The target is the 4Fe-4S ferredoxin iron-sulfur binding domain-containing protein from Nitrososphaera.

Target sequence: MPIDPNFQANRVATTFENLKVWKNKISNLGIYGTNVAVDFDLCVGDGACIEVCPTNVFDWQGVGADRKALPSRERDCIYCFGCEAVCPKFAIRVSKP

Starting nanobody, numbered sequentially along the chain: QGQLVESGGGLVQPGGSLRLSCADAGDLIGLHLTAWYRQAPGKERELVARIDADGTTGYADFVKGRFTISRDNAKSTLYLQMNSLKPEDTAMYYCARFDIPGPHDLNTYWGQGTRVTVSA

Modelled complex:
């Protein structure tokens, strides 16, 4: 399920390592990042986004089967939309600020 | 050159249907991940539907079964069948091809777009 373009409207932000983490009452892990947003409740750690990103926006967060794509360097995104297109779970949304 | 050219847009009343086409002069549609995106005035471009090289499809949540992505590899053409159109579907529709030659190397090719207007 793709991230709602208005995902911030009904969510509370906290911070993880200088990234916003957006949660509502049904979130378990939440959405990490804002302009390059990864829904950690949808992400299965496939790694396609990490492998293809031309500007290395993402890091692995966690280990093994629980790993997720953390958009650590979302400010480096060039808005190619490749990470959205390759994600098998539609866990990523890119928004140009 | 690898030019993508969209067609099939137009003006339609709510509840109507349109079929968008995207022709790829480079004959590469069936070899790559391809997608339809849309951009409404004042909004960001958003993914509508995708089809990967093996034919696996995916759809944005707002589609809700109304649109179908498909392709004809012999004609190197990508399609979007849009049914039950709503005013909210008014946008410029773009076809995209994502070439992935290697790690950290992704090239996105966009068409010029075809306009869809759904007027109440």
């Amino acid at each position: 399920m793709p991230i709602d373009p208005n995902f911030q409207a009904n969510r509370v932000a906290t911070t993880f390592e200088n990234l916003k983490v957006w949660k509502n009452k049904i979130s378990n892990l939440g959405i990490y990042g804002t302009n390059v947003a990864v829904d950690f409740d949808l992400c299965v750690g496939d790694g396609a986004c990490i492998e293809v990103c031309p500007t290395n926006v993402f890091d692995w967060q966690g280990v093994g089967a629980d790993r997720k794509a953390l958009p650590s360097r979302e400010r480096d995104c060039i808005y190619c939309f490749g990470c959205e297109a390759v994600c098998p779970k539609f866990a990523i949304r890119v928004s140009k600020p | 050159q690898g030019q993508l050219v969209e067609s099939g847009g137009g003006l339609v009343q709510p509840g109507g249907s349109l079929r968008l086409s995207c022709a790829d002069a480079g004959d590469l549609i069936g070899l790559h991940l391809t997608a339809w995106y849309r951009q409404a005035p004042g909004k960001e471009r958003e993914l509508v539907a995708r089809i990967d090289a093996d034919g696996t499809t995916g759809y944005a949540d707002f589609v809700k079964g109304r649109f179908t992505i498909s392709r004809d590899n012999a004609k190197s053409t990508l399609y979007l069948q849009m049914n039950s159109l709503k005013p909210e579907d008014t946008a410029m529709y773009y076809c995209a091809r994502f070439d992935i030659p290697g790690p950290h190397d992704l090239n996105t090719y966009w068409g010029q777009g075809t306009r869809v207007t759904v007027s109440a």

The structures and binding effects described here, however plausible, are computed rather than measured.

## Step 1: G58W+H104V

Which way does affinity for the target move with G58W+H104V?

Result: Sharply downward, by prediction. In the parent sequence, the best design so far, CDR3 His104 hydrogen-bonds to target Asn56 and the backbone of Ile50, Glu51 and Cys53, while CDR2 Gly58 grazes target Phe90. The variant cannot be placed reliably on the target, and neither mutation can be blamed alone.

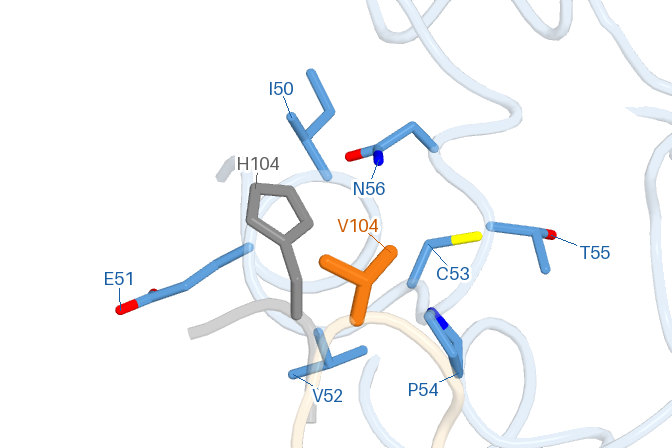
H104V overlaid on the parent pose near target Ile50 to Asn56, with the old side chain gray, the new one orange and the target blue. Each close-up shows one of several predicted models, with close polar atoms joined by dashes; a bond that most other predictions lack is treated as absent in the text.

## Step 2: L106V

Does L106V weaken binding?

Result: No, predicted binding looks unaffected. CDR3 Leu106 rests against target Val52, Cys80 and Gly82. Valine, smaller but still hydrophobic, trades Gly82 for Pro54, and binder Asp105 gains a backbone hydrogen bond to target Val52. The exchange appears even, and leucine stays.

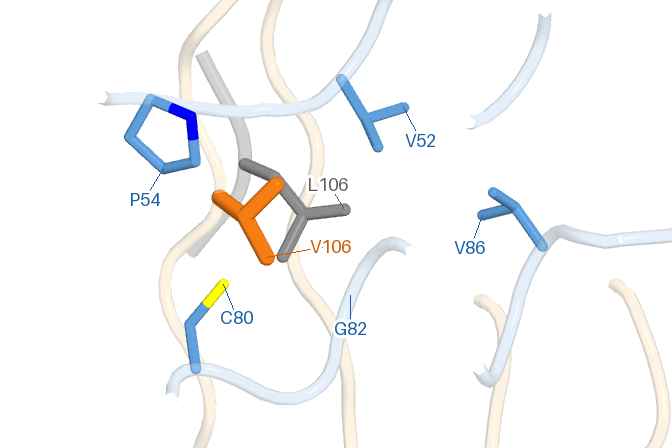
L106V among target Val52, Pro54, Cys80 and Gly82.

## Step 3: F98I

How does F98I compare with the parent sequence?

Result: It probably underperforms. CDR3 Phe98 covers target Phe81, Gly82 and Ala85, whereas isoleucine only brushes Ala85. Binder Tyr37 also loses its hydrogen bond to target Glu84. This patch seems to prefer a broad ring.

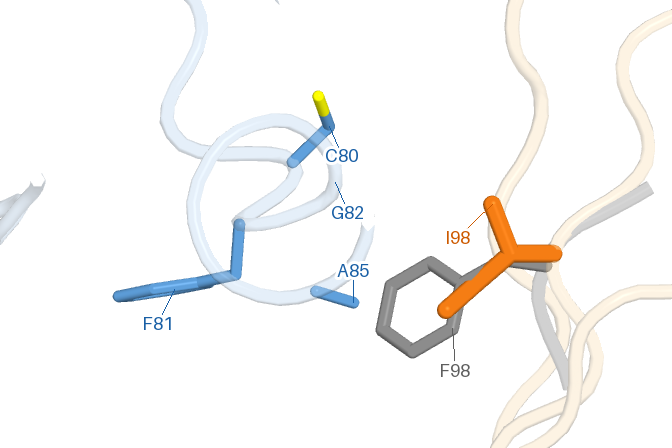
F98I beside target Phe81, Gly82 and Ala85.

## Step 4: R50M+L106F

Where does R50M+L106F take affinity?

Result: Far downward, in the model. CDR2 Arg50 hydrogen-bonds to the target backbone at Ala85 and Cys87, which methionine's side chain cannot do. Phenylalanine may also crowd the space around target Val52 and Cys80, but with no dependable pose, both explanations are conjecture.

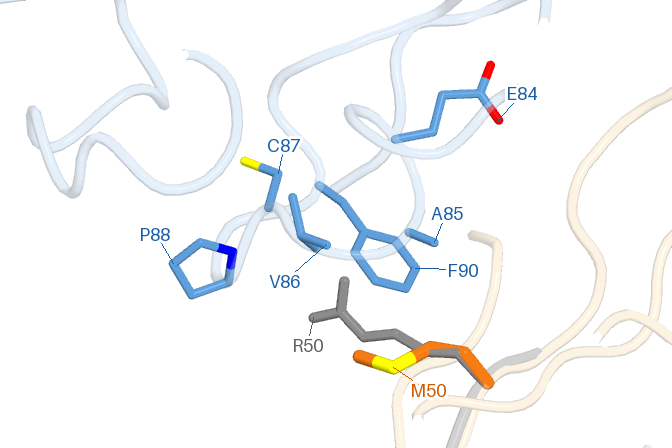
R50M overlaid on the parent pose near target Ala85, Cys87 and Phe90.

## Step 5: L33W+P103Y

Does L33W+P103Y weaken binding?

Result: Yes, it is predicted to. Tryptophan in CDR1 meets target Ala85 and Val86 just as leucine does, and tyrosine in CDR3 leans on target Glu51, which proline hardly reaches. These contacts do not explain the decline.

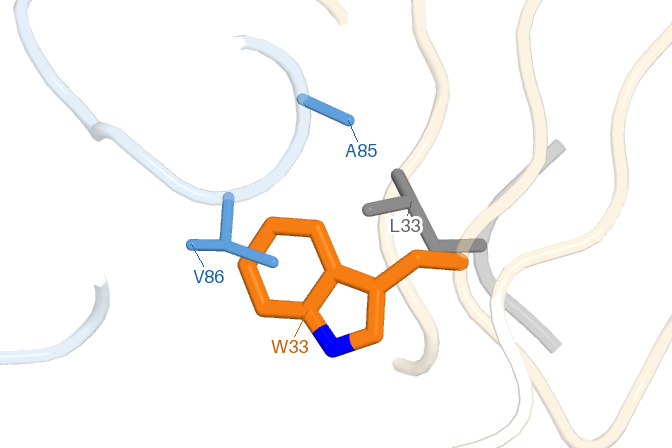
L33W beside target Ala85 and Val86.

## Step 6: Y59F

How does Y59F fare against the parent sequence?

Result: It probably matches it. This CDR2 ring only skims target Phe90 with or without its hydroxyl, and losing a faint touch on target Pro2 seems immaterial. The starting sequence remains the parent.

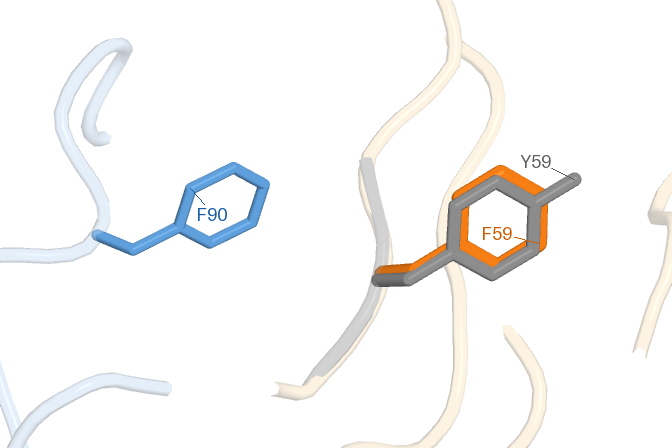
Y59F near target Phe90.

## Step 7: F98W+D105R

In which direction does affinity move with F98W+D105R?

Result: Upward, by prediction, and both mutations are carried forward. Binder Trp98 still covers target Phe81, Gly82 and Ala85, and adds a hydrogen bond to the Cys80 backbone, while binder Thr108 loses its own. Binder position 105 only grazes target Val52 either way. Tryptophan's ring NH is an appealing explanation, but the change of charge may contribute too.

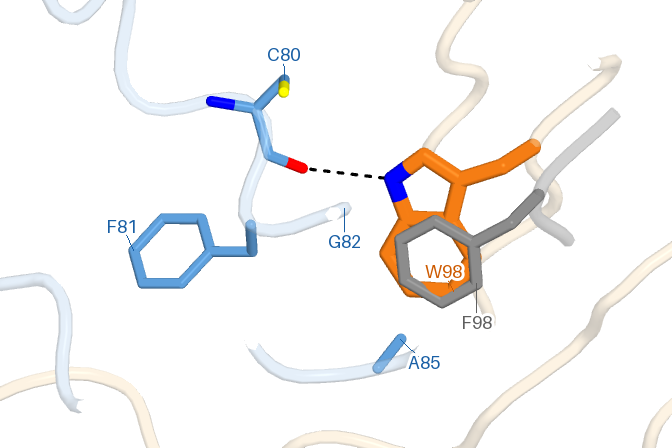
F98W with target Cys80, Phe81, Gly82 and Ala85.

## Step 8: W98N+H104W

Is binding weakened by W98N+H104W?

Result: Yes, severely, in the model, and no trustworthy pose emerges. Asparagine is probably too small to replace the ring against target Phe81, and tryptophan may not fit where histidine bonds to target Asn56. Their effects cannot be separated.

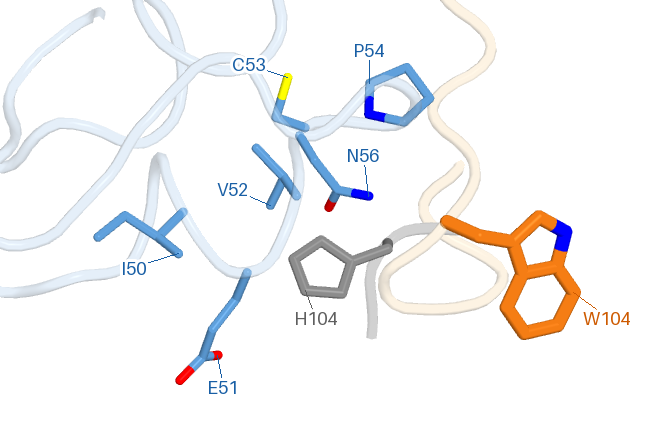
H104W with target Ile50, Glu51, Cys53 and Asn56.

## Step 9: R50V+T108A

How does R50V+T108A measure up to the parent sequence?

Result: It probably falls short. Valine keeps arginine's contact with target Phe90 but forfeits the hydrogen bonds to Ala85 and Cys87. In CDR3, alanine scarcely reaches target Cys80, where threonine rests. Either loss could matter.

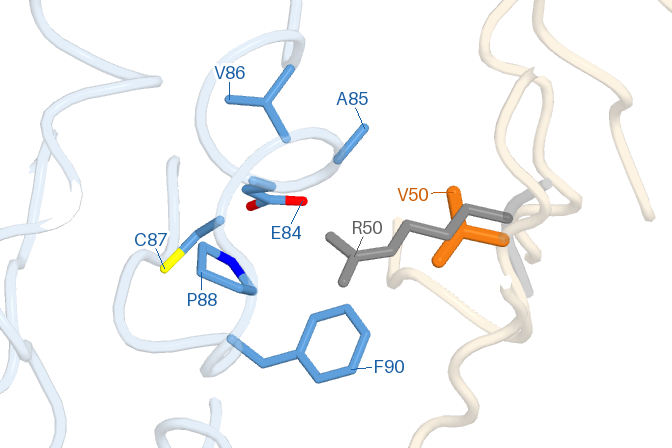
R50V near target Ala85, Cys87 and Phe90.

## Step 10: Y59I+H104F

Which way does Y59I+H104F shift affinity?

Result: Downward, as computed. Binder position 59 stays marginal, but Phe104 holds none of histidine's contacts, and binder Leu106 and Thr108 slip off target Val52 and Cys80, respectively. The lost hydrogen bonds are the likelier cause, though H104F is not tested alone.

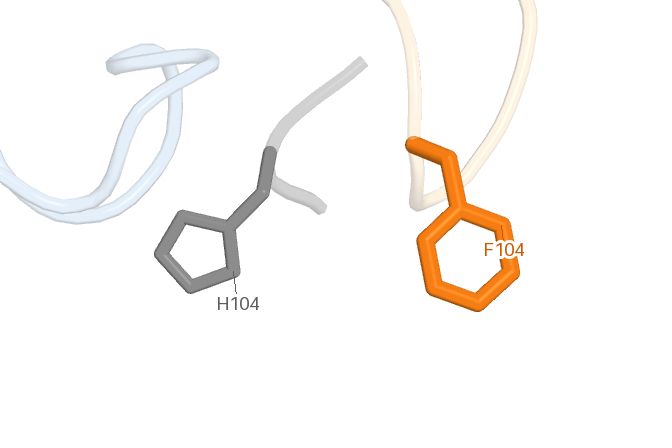
H104F, with the parent binder overlaid on the new pose.

## Step 11: H104R

Does H104R weaken binding?

Result: No, modelled binding looks unchanged. Arginine keeps the backbone-to-backbone hydrogen bond with target Glu51 and lies against Asn56, while histidine's other hydrogen bonds vanish. The full set is apparently dispensable, perhaps because a positive charge near Glu51 compensates. Histidine stays.

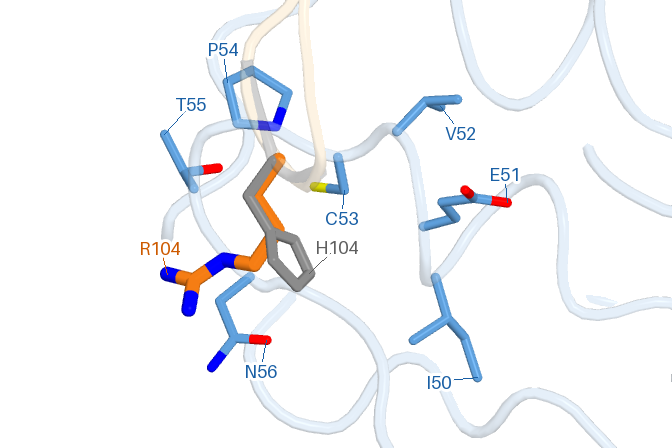
H104R beside target Ile50 to Asn56.

## Step 12: L28N+P103R

How does L28N+P103R stand against the parent sequence?

Result: It probably outperforms it, and both mutations are kept. Binder Arg103 touches target Glu51, as proline does by now, and adds a salt bridge, although binder Leu106 loses contact with target Val52. CDR1 position 28 has no lasting contact before or after, so the charge pair is the more plausible, if unproven, source of the gain.

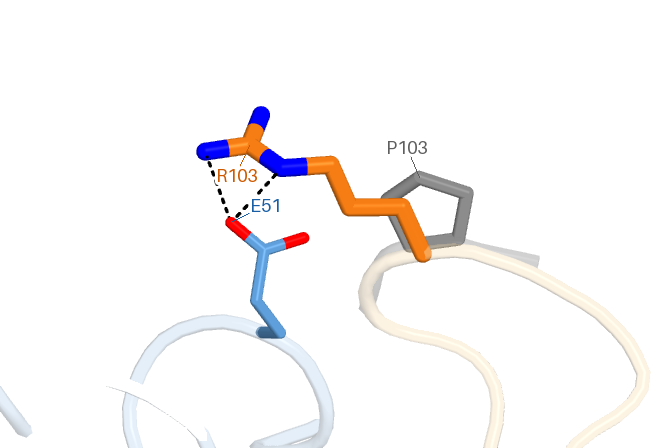
P103R beside target Glu51.

## Step 13: D52L

Where does affinity go with D52L?

Result: Upward, in the prediction, and leucine joins the parent sequence. CDR2 Asp52 has no steady partner on the target, whereas leucine settles against target Val86, and binder Arg50 gains packing on target Ala85. A nonpolar side chain presumably suits this hydrophobic helix surface better than a carboxylate.

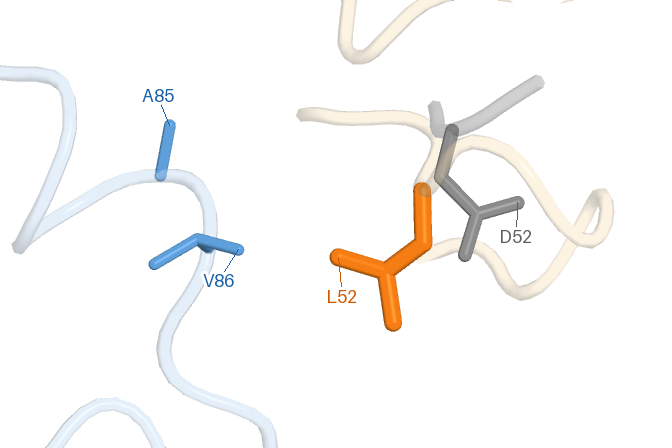
D52L beside target Ala85 and Val86.

## Step 14: L106I

Does binding suffer with L106I?

Result: No, it is expected to hold steady. Isoleucine keeps target Val52 and exchanges Cys80 for Pro54. As with valine, one aliphatic side chain seems about as good as another here. Leucine is retained.

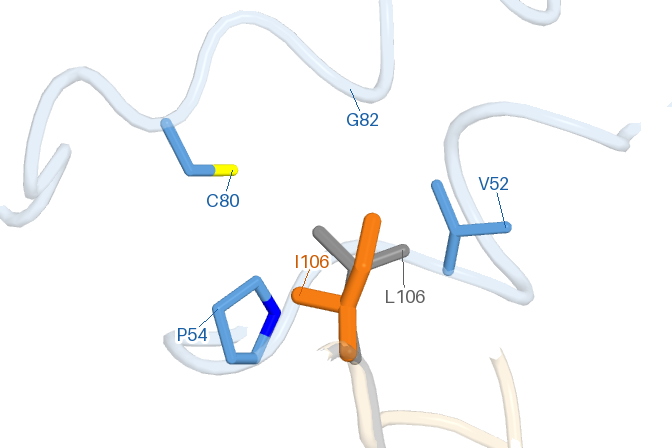
L106I among target Val52, Pro54, Cys80 and Gly82.

## Step 15: I100E

How does I100E compare with the parent sequence?

Result: It probably does worse. CDR3 Ile100 sits against target Val52, but glutamate finds no stable contact. Binder Arg103 also loses its salt bridge to target Glu51, and binder His104 its hydrogen bond to target Ile50. An acid beside this hydrophobic and acidic stretch may unsettle the loop.

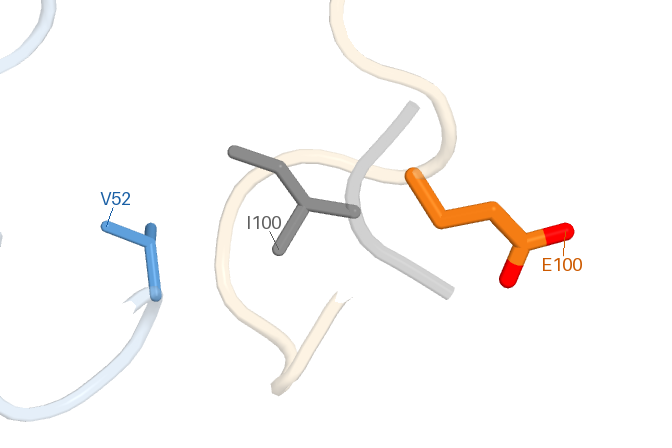
I100E near target Val52.

## Step 16: W98F+H104I

Which way does affinity move with W98F+H104I?

Result: Steeply downward, by prediction. Phenylalanine preserves tryptophan's packing but drops the hydrogen bond to target Cys80, which binder Thr108 regains. Isoleucine loses all of histidine's contacts, and binder Leu52 leaves target Val86. Since the starting design accommodates Phe98, suspicion falls mainly on H104I, though both may contribute.

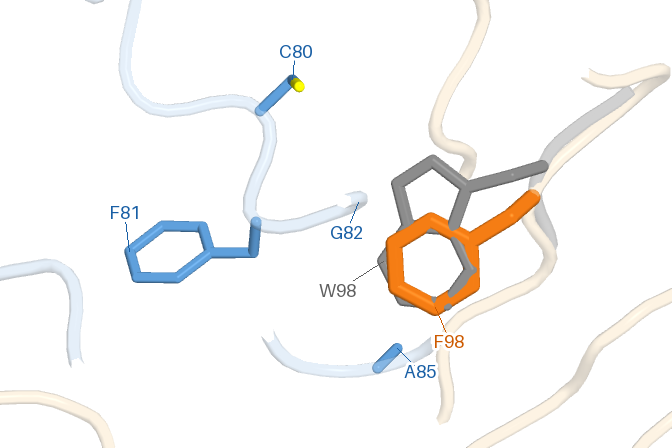
W98F with target Cys80, Phe81, Gly82 and Ala85.

## What the predictions favor

The best design comes from step 13. It carries L28N+D52L+F98W+P103R+D105R and is predicted to bind far better than the start.

Final sequence: QGQLVESGGGLVQPGGSLRLSCADAGDNIGLHLTAWYRQAPGKERELVARILADGTTGYADFVKGRFTISRDNAKSTLYLQMNSLKPEDTAMYYCARWDIPGRHRLNTYWGQGTRVTVSA

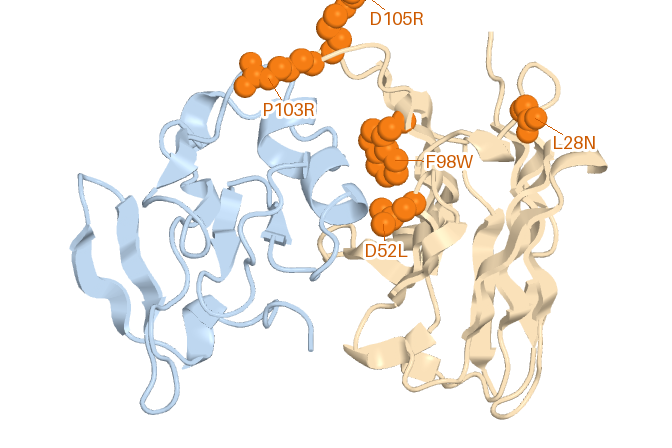
The final complex, with the target pale blue, the binder pale orange and side chains that differ from the start as orange spheres.

The predictions favor hydrophobic packing combined with hydrogen bonds to the target's backbone. In CDR3, that means an aromatic ring at 98, probably best a tryptophan, over target Cys80 to Ala85, and aliphatic side chains at 100 and 106 against target Val52. Arginine at binder position 103 pairs with target Glu51, and either histidine or arginine serves at 104.

In CDR2, they favor leucine at 52 against target Val86 and appear to favor Arg50 for its bonds to the target backbone. Binder Leu33 and framework residues Tyr37, Leu47 and Trp110 add packing, and binder Glu44 pairs with target Arg93, although these framework positions go untested.

The mutations to avoid are isoleucine in place of the ring at 98 and an acid at 100. On the less direct evidence of paired mutations, the predictions also disfavor hydrophobic replacements at 50 or 104, and bulky aromatics at 33 and 103 together.